# An antibody Fv against a mycobacterial WXG100 protein

A helical surface crowded with charged and polar side chains poses an awkward problem: a binder must displace water from those groups and offer something in return. The target here, a WXG100-family protein from Mycobacteriaceae, presented such a surface, with acids, arginines and hydroxyl groups side by side.

Target sequence: MASSNNLKVGPDDLRATSHTIRGLIDEFNGTMQHYLTTTQNLAGAGGWTGPASVANLASSEDIHRAQTNLTTRWTSLCDQIDAAAAHYEEQERVNAQRHAAVGHA

Starting Fv: VH: QVQLQESGPGLVKPSQTLSLTCTVSGYSSTSGVYWNWIRQHPGKGLEWIGYIQKNGLTSYNPSLKSRVTISRDTSKNQFSLKLSSVTAADTAVYYCARKESLSDYWGQGTLVTVSS VL: DVVMTQSPLSLPVTLGQPASISCRSSQSLIFLNSSFGLEWFQQRPGQSPRLLIYGASYRASGVPDRFSGSGSGTDFTLKISRVEAEDVGVYYCYQRFDVPFTFGQGTKLEIK

Predicted complex (target, then binder):
């Protein structure tokens, strides 16, 4: 059985990879959103006051920014994979048209 | 076929909160999609306000962060913008937009005027 | 913040002639050896913005092949090989590399 399809990677394989990575990004974001929501509730609605509350909000801001940067970077990877799939399909379409045109005079 | 439509008051008084809703139709759920608010000042360019993701994660333009809230109502296929303490500088056409990997979809835009 | 600077801001063009719009970023826009987060938008009069180019050089679906994008890092160019009447509008470059995501000032293309 084949453990790799490195000679026959096609656009559908690329899109499947992109979809998988996007799922992992969503899973991480869901976990971090629960943390951020809990922290916001404790700091705002839950009655936190004073320096500890301010320090916790600053830490939550840092986590939020880190999560946003991670999402931006990994989404860019997924978008690049999707663009490669689209480019591969366009190249195959152009090649098929050139062969059809040569085949008819 | 994804379609987006902005709705909300066209006139808001200074110091009040601007509140807009984007209604999404034709959407089939996918991961990695971003729901944006973008505005365009009269005779000027475009400014990104922020986004919300399917899981509720938000990111805001730091220039607006203290005044902006973006939220989702999944039961109504809607996401909303609230911008507090508005001034005349917040007068703009407000767009909602759905960003996909290689394409995007924009609402038609709604003018919000901040005036006494 | 990444500042996106377009040139020119006003671009009168004769029908059928080429047009070129420059966009320069205040920071290098490279991730995984690609400027993929660089996009170009068209906004026709009275309409919402429309994606023209993604990944600096790929045409979005339905965009005529007279539009092309090029560049990497800090310098990017949108070209229209033959301007048509329907191309009147404002063109924006846009970066999705770093939050806040930012647009250029816009280039108003007009037929002279």
């Amino acid at each position: 059985m084949a453990s790799s399809n490195n000679l026959k990677v096609g656009p559908d394989d690329l899109r499947a990879t992109s979809h998988t990575i996007r799922g992992l990004i969503d899973e991480f974001n869901g976990t971090m959103q629960h943390y951020l929501t809990t922290t916001q509730n404790l700091a705002g609605a839950g009655g936190w006051t004073g320096p500890a509350s301010v320090a916790n909000l600053a830490s939550s801001e840092d986590i939020h920014r880190a999560q946003t940067n991670l999402t931006t970077r990994w989404t860019s990877l997924c978008d690049q994979i999707d663009a490669a799939a689209a480019h591969y399909e366009e190249q195959e379409r152009v090649n098929a048209q050139r062969h059809a045109a040569v085949g008819h005079a | 076929q994804v379609q987006l439509q902005e709705s909300g008051p066209g006139l808001v008084k200074p110091s009040q909160t601007l509140s807009l809703t984007c209604t999404v139709s034709g959407y089939s759920s996918t991961s990695g999609v971003y729901w944006n608010w973008i505005r365009q000042h009269p005779g000027k360019g475009l400014e990104w306000i922020g986004y919300i993701q399917k899981n509720g994660l938000t990111s805001y333009n730091p220039s607006l962060k203290s005044r902006v809230t973006i939220s989702r109502d999944t039961s109504k296929n809607q996401f909303s913008l609230k911008l507090s303490s508005v001034t005349a500088a917040d007068t703009a056409v407000y767009y909602c937009a759905r960003k996909e990997s290689l394409s995007d979809y924009w609402g038609q835009g709604t003018l919000v005027t901040v005036s006494s | 913040d990444v500042v996106m600077t377009q040139s020119p801001l006003s671009l009168p063009v004769t029908l059928g002639q080429p047009a070129s719009i420059s966009c320069r970023s205040s920071q290098s826009l490279i991730f995984l050896n690609s400027s993929f987060g660089l996009e170009w938008f068209q906004q026709r009069p009275g309409q919402s913005p429309r994606l023209l180019i993604y990944g600096a050089s790929y045409r979005a679906s339905g965009v005529p092949d007279r539009f092309s994008g090029s560049g990497s890092g800090t310098d990017f160019t949108l070209k229209i090989s033959r301007v048509e009447a329907e191309d009147v509008g404002v063109y924006y470059c846009y970066q999705r590399f770093d939050v806040p995501f930012t647009f250029g000032q816009g280039t108003k293309l007009e037929i002279k």

All structures and outcomes below reflect a computational model's view of the interface, and none came from an experiment. Numbering is sequential along each chain. Each mutant was made from the working design, the best so far, and its replacements were carried forward only if it improved on that design.

## 1. Heavy-chain Gly56, Ser59 and Ser101

The heavy chain received leucine in place of Gly56, asparagine in place of Ser59 and histidine in place of Ser101. The first two positions had grazed the target, whereas Ser101 had hydrogen-bonded to target Arg22, Asp79 and Asp82. Under these replacements, predicted affinity went down. No reliable pose emerged, though histidine may have crowded that charged cluster.

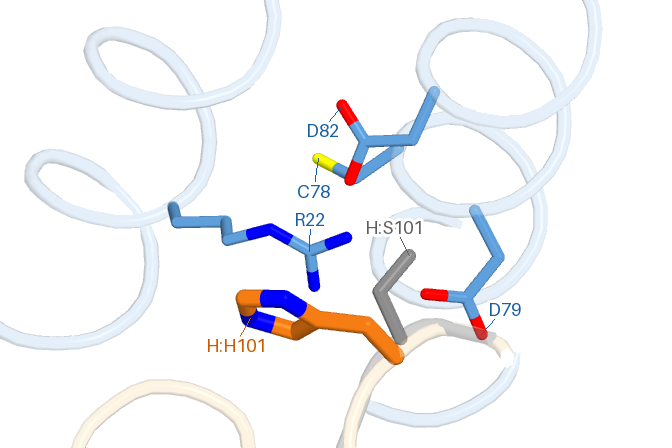
Histidine in place of heavy-chain Ser101 near target Arg22, Asp79 and Asp82, with the old side chain gray, the new one orange and the target's residues blue. Only one of the repeated predictions is pictured each time, with dashes for its possible hydrogen bonds; some don't hold up in repeat predictions, and the text doesn't count them.

## 2. Heavy-chain Leu102 and light-chain Leu32

This mutant had glutamate in place of heavy-chain Leu102, which lay against target Asp82 and Ala83, and phenylalanine in place of light-chain Leu32, which met target Leu77. It was predicted to perform worse than the working design. Its placement was uncertain, so neither replacement could be singled out.

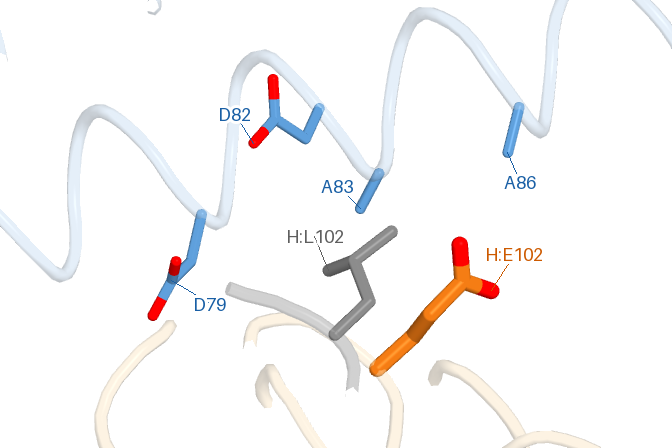
Glutamate in place of heavy-chain Leu102, with target Asp79, Asp82, Ala83 and Ala86.

## 3. Heavy-chain Ser101 and Leu102, light-chain Phe36

The heavy chain took methionine in place of Ser101 and phenylalanine in place of Leu102, both previously touching target Asp82. The light chain took proline in place of Phe36, which had covered target Asp79, Gln80 and Ala83. Compared with the working design, the mutant showed a predicted loss of affinity. It could not be positioned reliably; added bulk and the missing ring were both plausible causes.

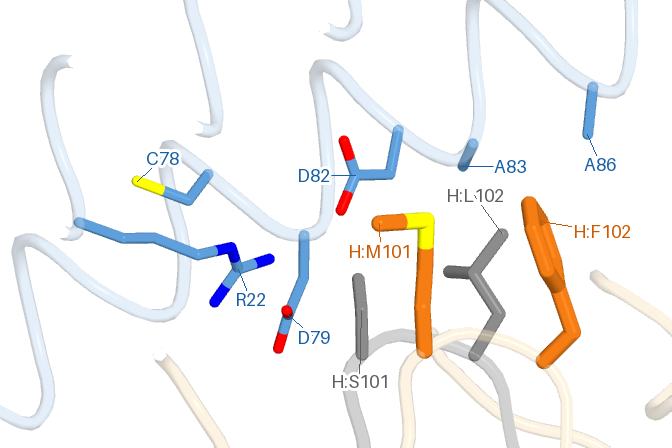
Methionine and phenylalanine in place of heavy-chain Ser101 and Leu102, laid onto the earlier pose near target Arg22, Asp79, Asp82 and Ala83.

## 4. Heavy-chain Asn55 and Leu102

The heavy chain carried threonine in place of Asn55, which had skimmed target Asp26, Asn29, Gly30 and Gln33, and serine in place of Leu102, the neighbor of target Asp82 and Ala83. Computed affinity fell. Without a dependable pose, the cause stayed open.

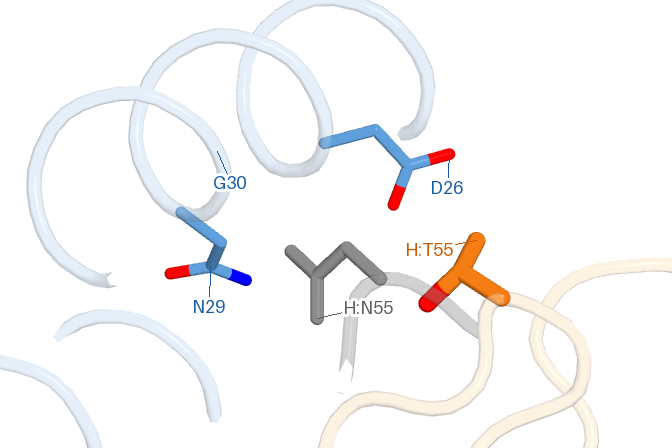
Threonine in place of heavy-chain Asn55, with target Asp26, Asn29 and Gly30.

## 5. Heavy-chain Gly56 and Thr58, light-chain Phe31

Asparagine went in place of heavy-chain Gly56, near target Gln33, and leucine in place of heavy-chain Thr58, whose backbone bonded to target His64. Glutamate went in place of light-chain Phe31, which rested on target Arg73 and Ser76. The mutant was predicted to perform on par with the working design. The His64 bond disappeared and the glutamate still met Arg73. New bonds from heavy-chain Ser31 and Asn55 to target Asp26 may have compensated.

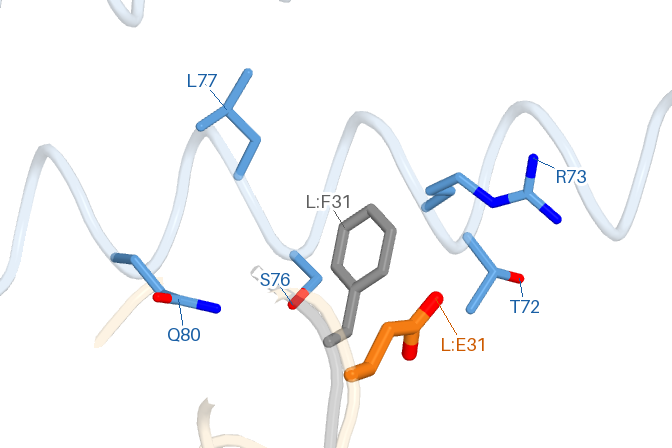
Glutamate in place of light-chain Phe31, with target Arg73, Ser76 and Leu77.

## 6. Light-chain Leu32, Tyr58 and Phe97

The light chain received proline in place of Leu32, arginine in place of Tyr58 and leucine in place of Phe97. These had respectively contacted target Leu77, brushed Ala83 and His87, and bonded through the backbone to Arg73. Relative to the working design, the modelled loss of affinity was large. No trustworthy pose resulted, although proline might have distorted the first light-chain loop.

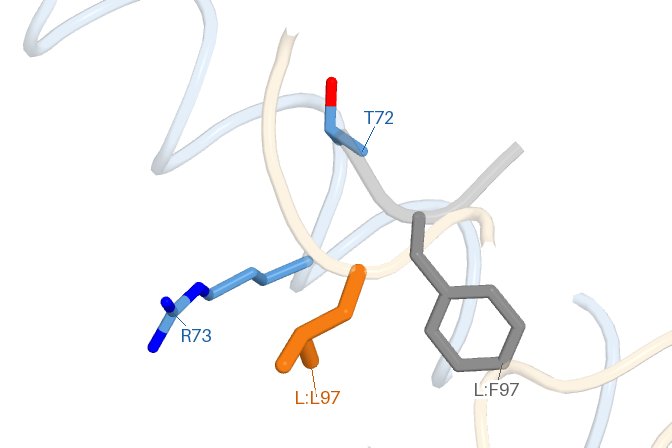
Leucine in place of light-chain Phe97, with target Thr72 and Arg73.

## 7. Heavy-chain Tyr51 and Leu102

The heavy chain had methionine in place of Tyr51, which just reached target Thr68, and aspartate in place of Leu102, which sat on target Asp82 and Ala83. Predicted affinity held steady. The aspartate made no lasting contact and light-chain packing thinned, but heavy-chain Tyr34 and Gln53 gained bonds to target Thr71. Leu102 thus appeared dispensable, at least in this combination.

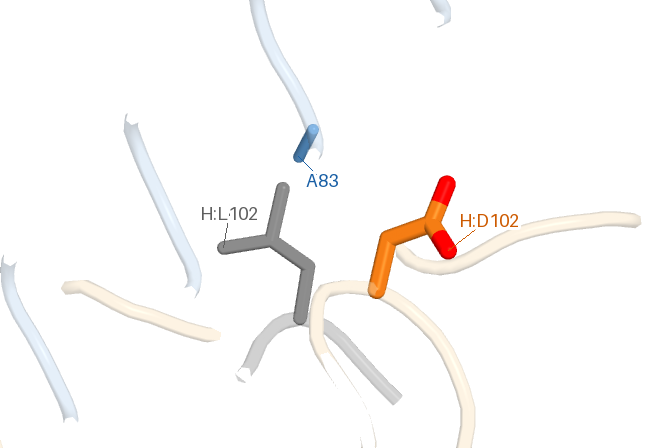
Aspartate in place of heavy-chain Leu102 near target Ala83, with the old binder laid onto the new pose.

## 8. Heavy-chain Ser31 and light-chain Gly37

This mutant had isoleucine in place of heavy-chain Ser31, which touched target Arg22, and serine in place of light-chain Gly37, which had no stable contact. It was predicted to outperform the working design, and both replacements were kept. Isoleucine still lay on Arg22, perhaps suiting its hydrocarbon stem, while the new serine bonded to target Ser76. Together they seemingly outweighed losses that included the bond from heavy-chain Ser101 to target Asp79.

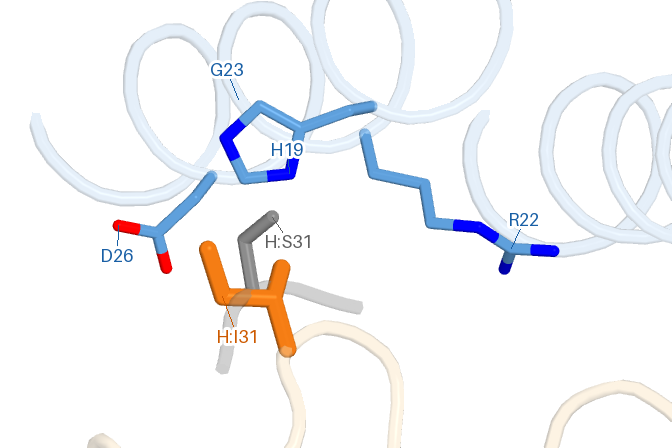
Isoleucine in place of heavy-chain Ser31, with target His19, Arg22, Gly23 and Asp26.

## 9. Light-chain Ser37 and Tyr58

The light chain took aspartate in place of Ser37, the partner of target Ser76, and threonine in place of Tyr58, which now lay on target Gln80 and Ala83. The mutant showed a predicted gain in affinity and became the working design. Aspartate kept the Ser76 bond and also met target Arg73, whose positive charge probably suited it. Threonine bonded to Gln80, so either replacement could have contributed.

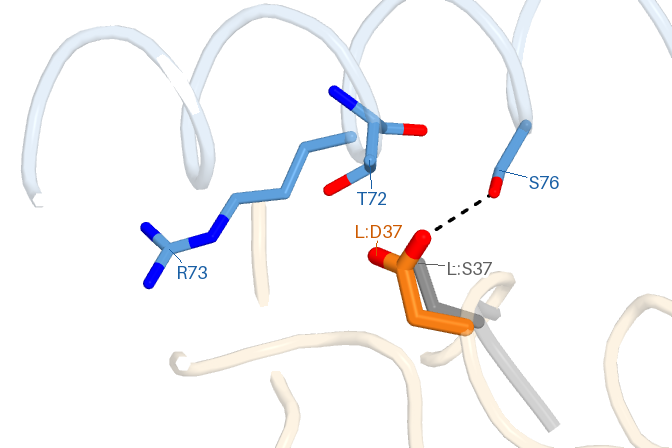
Aspartate in place of light-chain Ser37, with target Thr72, Arg73 and Ser76.

## 10. Heavy-chain Tyr51 and light-chain Phe97

Phenylalanine went in place of heavy-chain Tyr51, then against target Thr72, and arginine in place of light-chain Phe97, which packed against target Arg73 and bonded to it through the backbone. Modelled affinity dropped. The phenylalanine met target Thr68, and the arginine retained both contacts but set a positive charge beside Arg73. Repulsion was a likely contributor, though heavy-chain Ser101 also lost its hold on target Asp82.

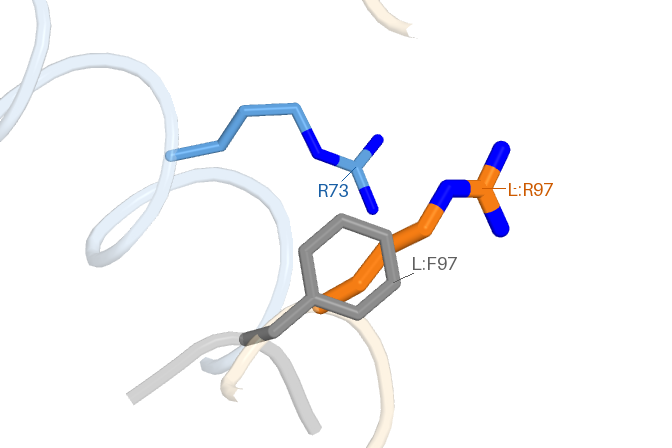
Arginine in place of light-chain Phe97, with target Arg73.

## 11. Light-chain Phe31, Phe36 and Asp37

The light chain carried proline in place of Phe31, isoleucine in place of Phe36 and phenylalanine in place of Asp37. The two rings had covered target residues from Leu70 to Gln80, and the aspartate had engaged Arg73 and Ser76. The mutant was predicted to perform far worse than the working design. No credible pose was found, presumably because one loop lost both rings and a polar anchor at once.

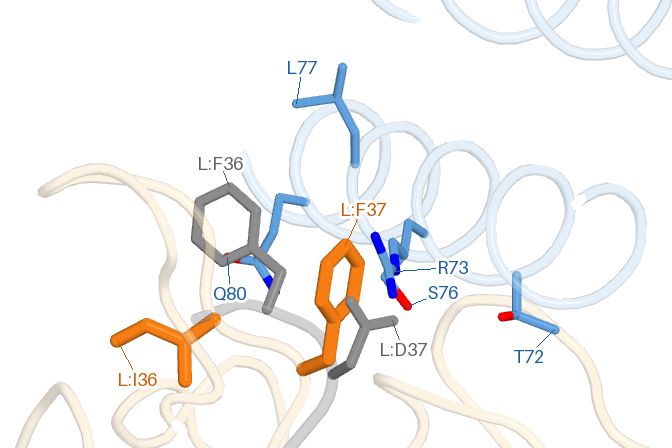
Isoleucine and phenylalanine in place of light-chain Phe36 and Asp37, laid onto the earlier pose near target Arg73, Ser76, Leu77 and Gln80.

## 12. Heavy-chain Lys54, Asn55 and Asp104

The heavy chain received serine in place of Lys54, alanine in place of Asn55 and histidine in place of Asp104. Only Asn55 had touched the target, lightly, at Asp26 and Asn29. Against the working design, this mutant showed a computed gain in affinity, and all three replacements were kept. Alanine settled against Asp26 and Asn29, while heavy-chain Ser54, Gln53 and the Gly32 backbone bonded to Asp26. Smaller side chains probably let the loop approach that acid. The histidine made no stable contact.

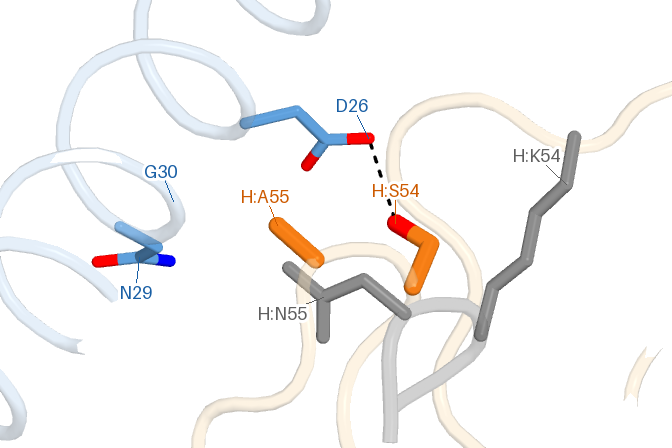
Serine and alanine in place of heavy-chain Lys54 and Asn55, with target Asp26, Asn29 and Gly30.

## 13. Heavy-chain Gln53 and Gly56

The heavy chain had arginine in place of Gln53, which bonded to target Asp26 and Asn29, and serine in place of Gly56, which grazed target Gln33. Predicted affinity stayed level. Arginine formed a salt bridge with Asp26 and reached target Thr71 and Thr75, and serine packed against Gln33. Heavy-chain Ser54 lost its Asp26 bond, suggesting an exchange of contacts with no net benefit.

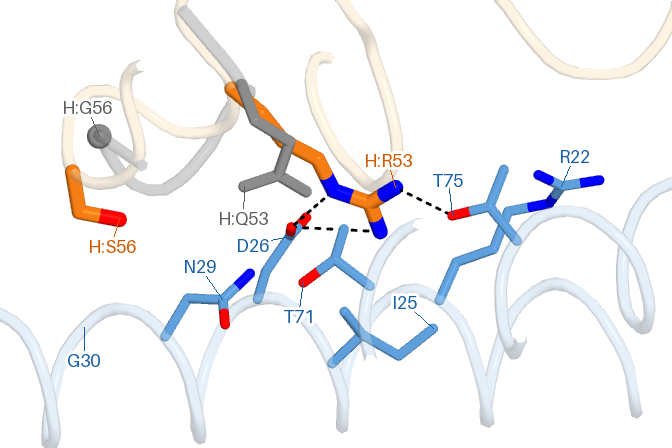
Arginine and serine in place of heavy-chain Gln53 and Gly56, with target Asp26, Asn29, Thr71 and Thr75.

## 14. Heavy-chain Ser54, Ala55 and Ser59

The heavy chain took aspartate in place of Ser54 and asparagine in place of Ala55, both at target Asp26, plus aspartate in place of Ser59, which brushed target Thr68. The mutant was predicted to match the working design. Heavy-chain Asn55 bonded to Asp26, but Asp54, Gln53 and Gly32 did not, possibly because the two acids repelled. Heavy-chain Asp59 may have offset this through a salt bridge to target Arg65 and a bond to Thr68.

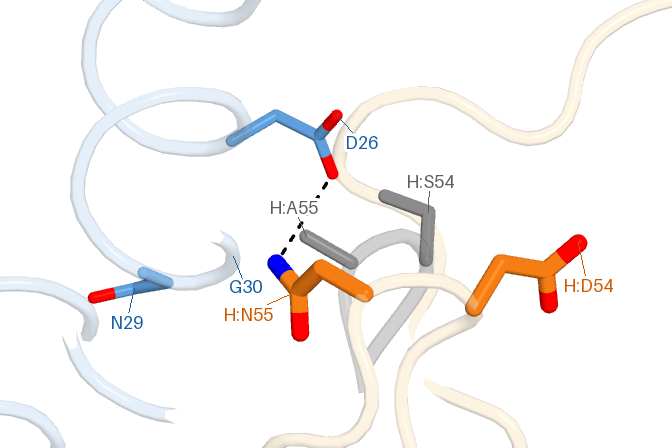
Aspartate and asparagine in place of heavy-chain Ser54 and Ala55, with target Asp26, Asn29 and Gly30.

## 15. Heavy-chain Ile31 and Ser101

Proline went in place of both heavy-chain Ile31, which lay on target His19 and Arg22, and heavy-chain Ser101, which bonded to target Arg22 and Asp82. Compared with the working design, modelled affinity was essentially unchanged. The first proline added contact with target Gly23, and the second traded its hydrogen bonds for packing on Arg22. Compactness may therefore have mattered more than the hydroxyl at heavy-chain position 101.

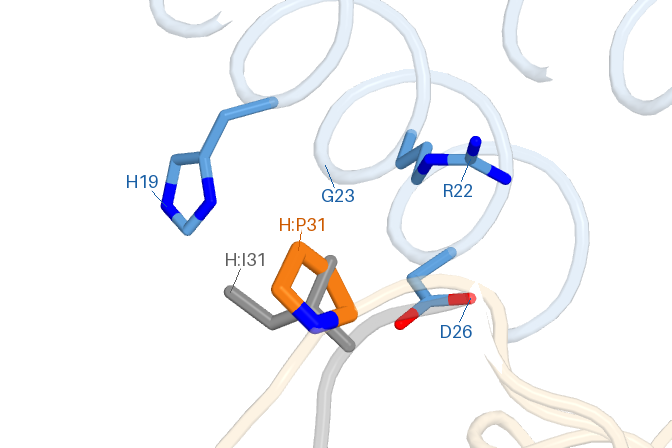
Proline in place of heavy-chain Ile31, with target His19, Arg22, Gly23 and Asp26.

## 16. Heavy-chain Thr58 and Ser59

The heavy chain carried serine in place of Thr58, whose backbone bonded to target His64, and threonine in place of Ser59, which skimmed target Thr68. Computed affinity remained about the same. The backbone bond survived, and the new threonine packed against and bonded to Thr68, perhaps too exposed a contact to add much.

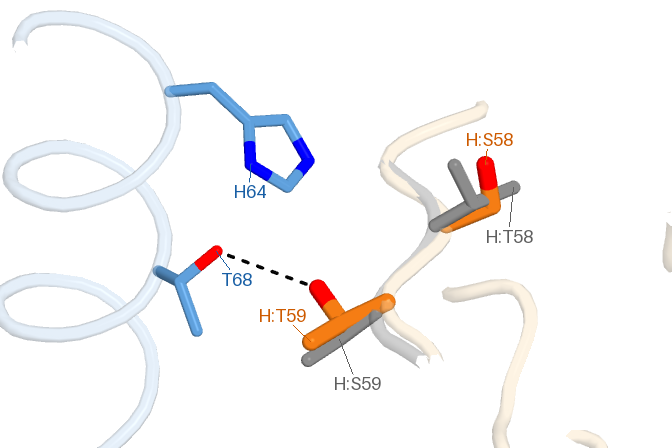
Serine and threonine in place of heavy-chain Thr58 and Ser59, with target His64 and Thr68.

## The resulting design

Mutant 12 was the best overall, with a confidently modelled interface and predicted binding far better than at the start. It retained heavy-chain Ile31, Ser54, Ala55 and His104 and light-chain Asp37 and Thr58, none of them tested alone.

Final Fv: VH: QVQLQESGPGLVKPSQTLSLTCTVSGYSSTIGVYWNWIRQHPGKGLEWIGYIQSAGLTSYNPSLKSRVTISRDTSKNQFSLKLSSVTAADTAVYYCARKESLSHYWGQGTLVTVSS VL: DVVMTQSPLSLPVTLGQPASISCRSSQSLIFLNSSFDLEWFQQRPGQSPRLLIYGASTRASGVPDRFSGSGSGTDFTLKISRVEAEDVGVYYCYQRFDVPFTFGQGTKLEIK

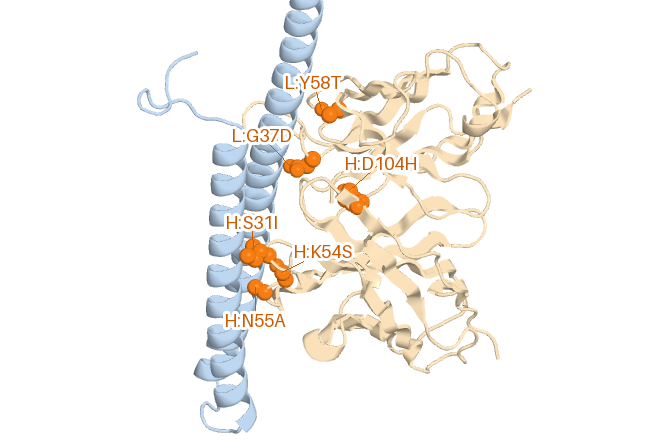
The final complex, with the target pale blue, the binder pale orange and the side chains that differ from the start as orange spheres.

## What this target wants

The predictions favored neutral hydrogen-bond donors around target Asp26, supplied by heavy-chain Gln53, Ser54 and the Gly32 backbone, with a small alanine at 55. Near target Arg22 they favored compact heavy-chain residues: isoleucine or proline at 31, serine or proline at 101. Heavy-chain Tyr34 and Leu57 covered target Thr71, with Tyr34 also bonding to Thr75.

On the light chain, they favored serine or aspartate at 37 for target Ser76, and Phe31, Leu32, Phe36 and Phe97 for packing between target Arg73 and Ala83. Opposite charges completed the interface: light-chain Asp98 paired with target Arg73, and light-chain Arg96 and heavy-chain Lys99 with target Asp79.

The predictions disfavored mutants with positive charge beside target Arg73, bulk at heavy-chain 101 or proline in the first light-chain loop, though each came with other replacements. Extra salt bridges or hydrogen bonds did not by themselves guarantee better predicted binding.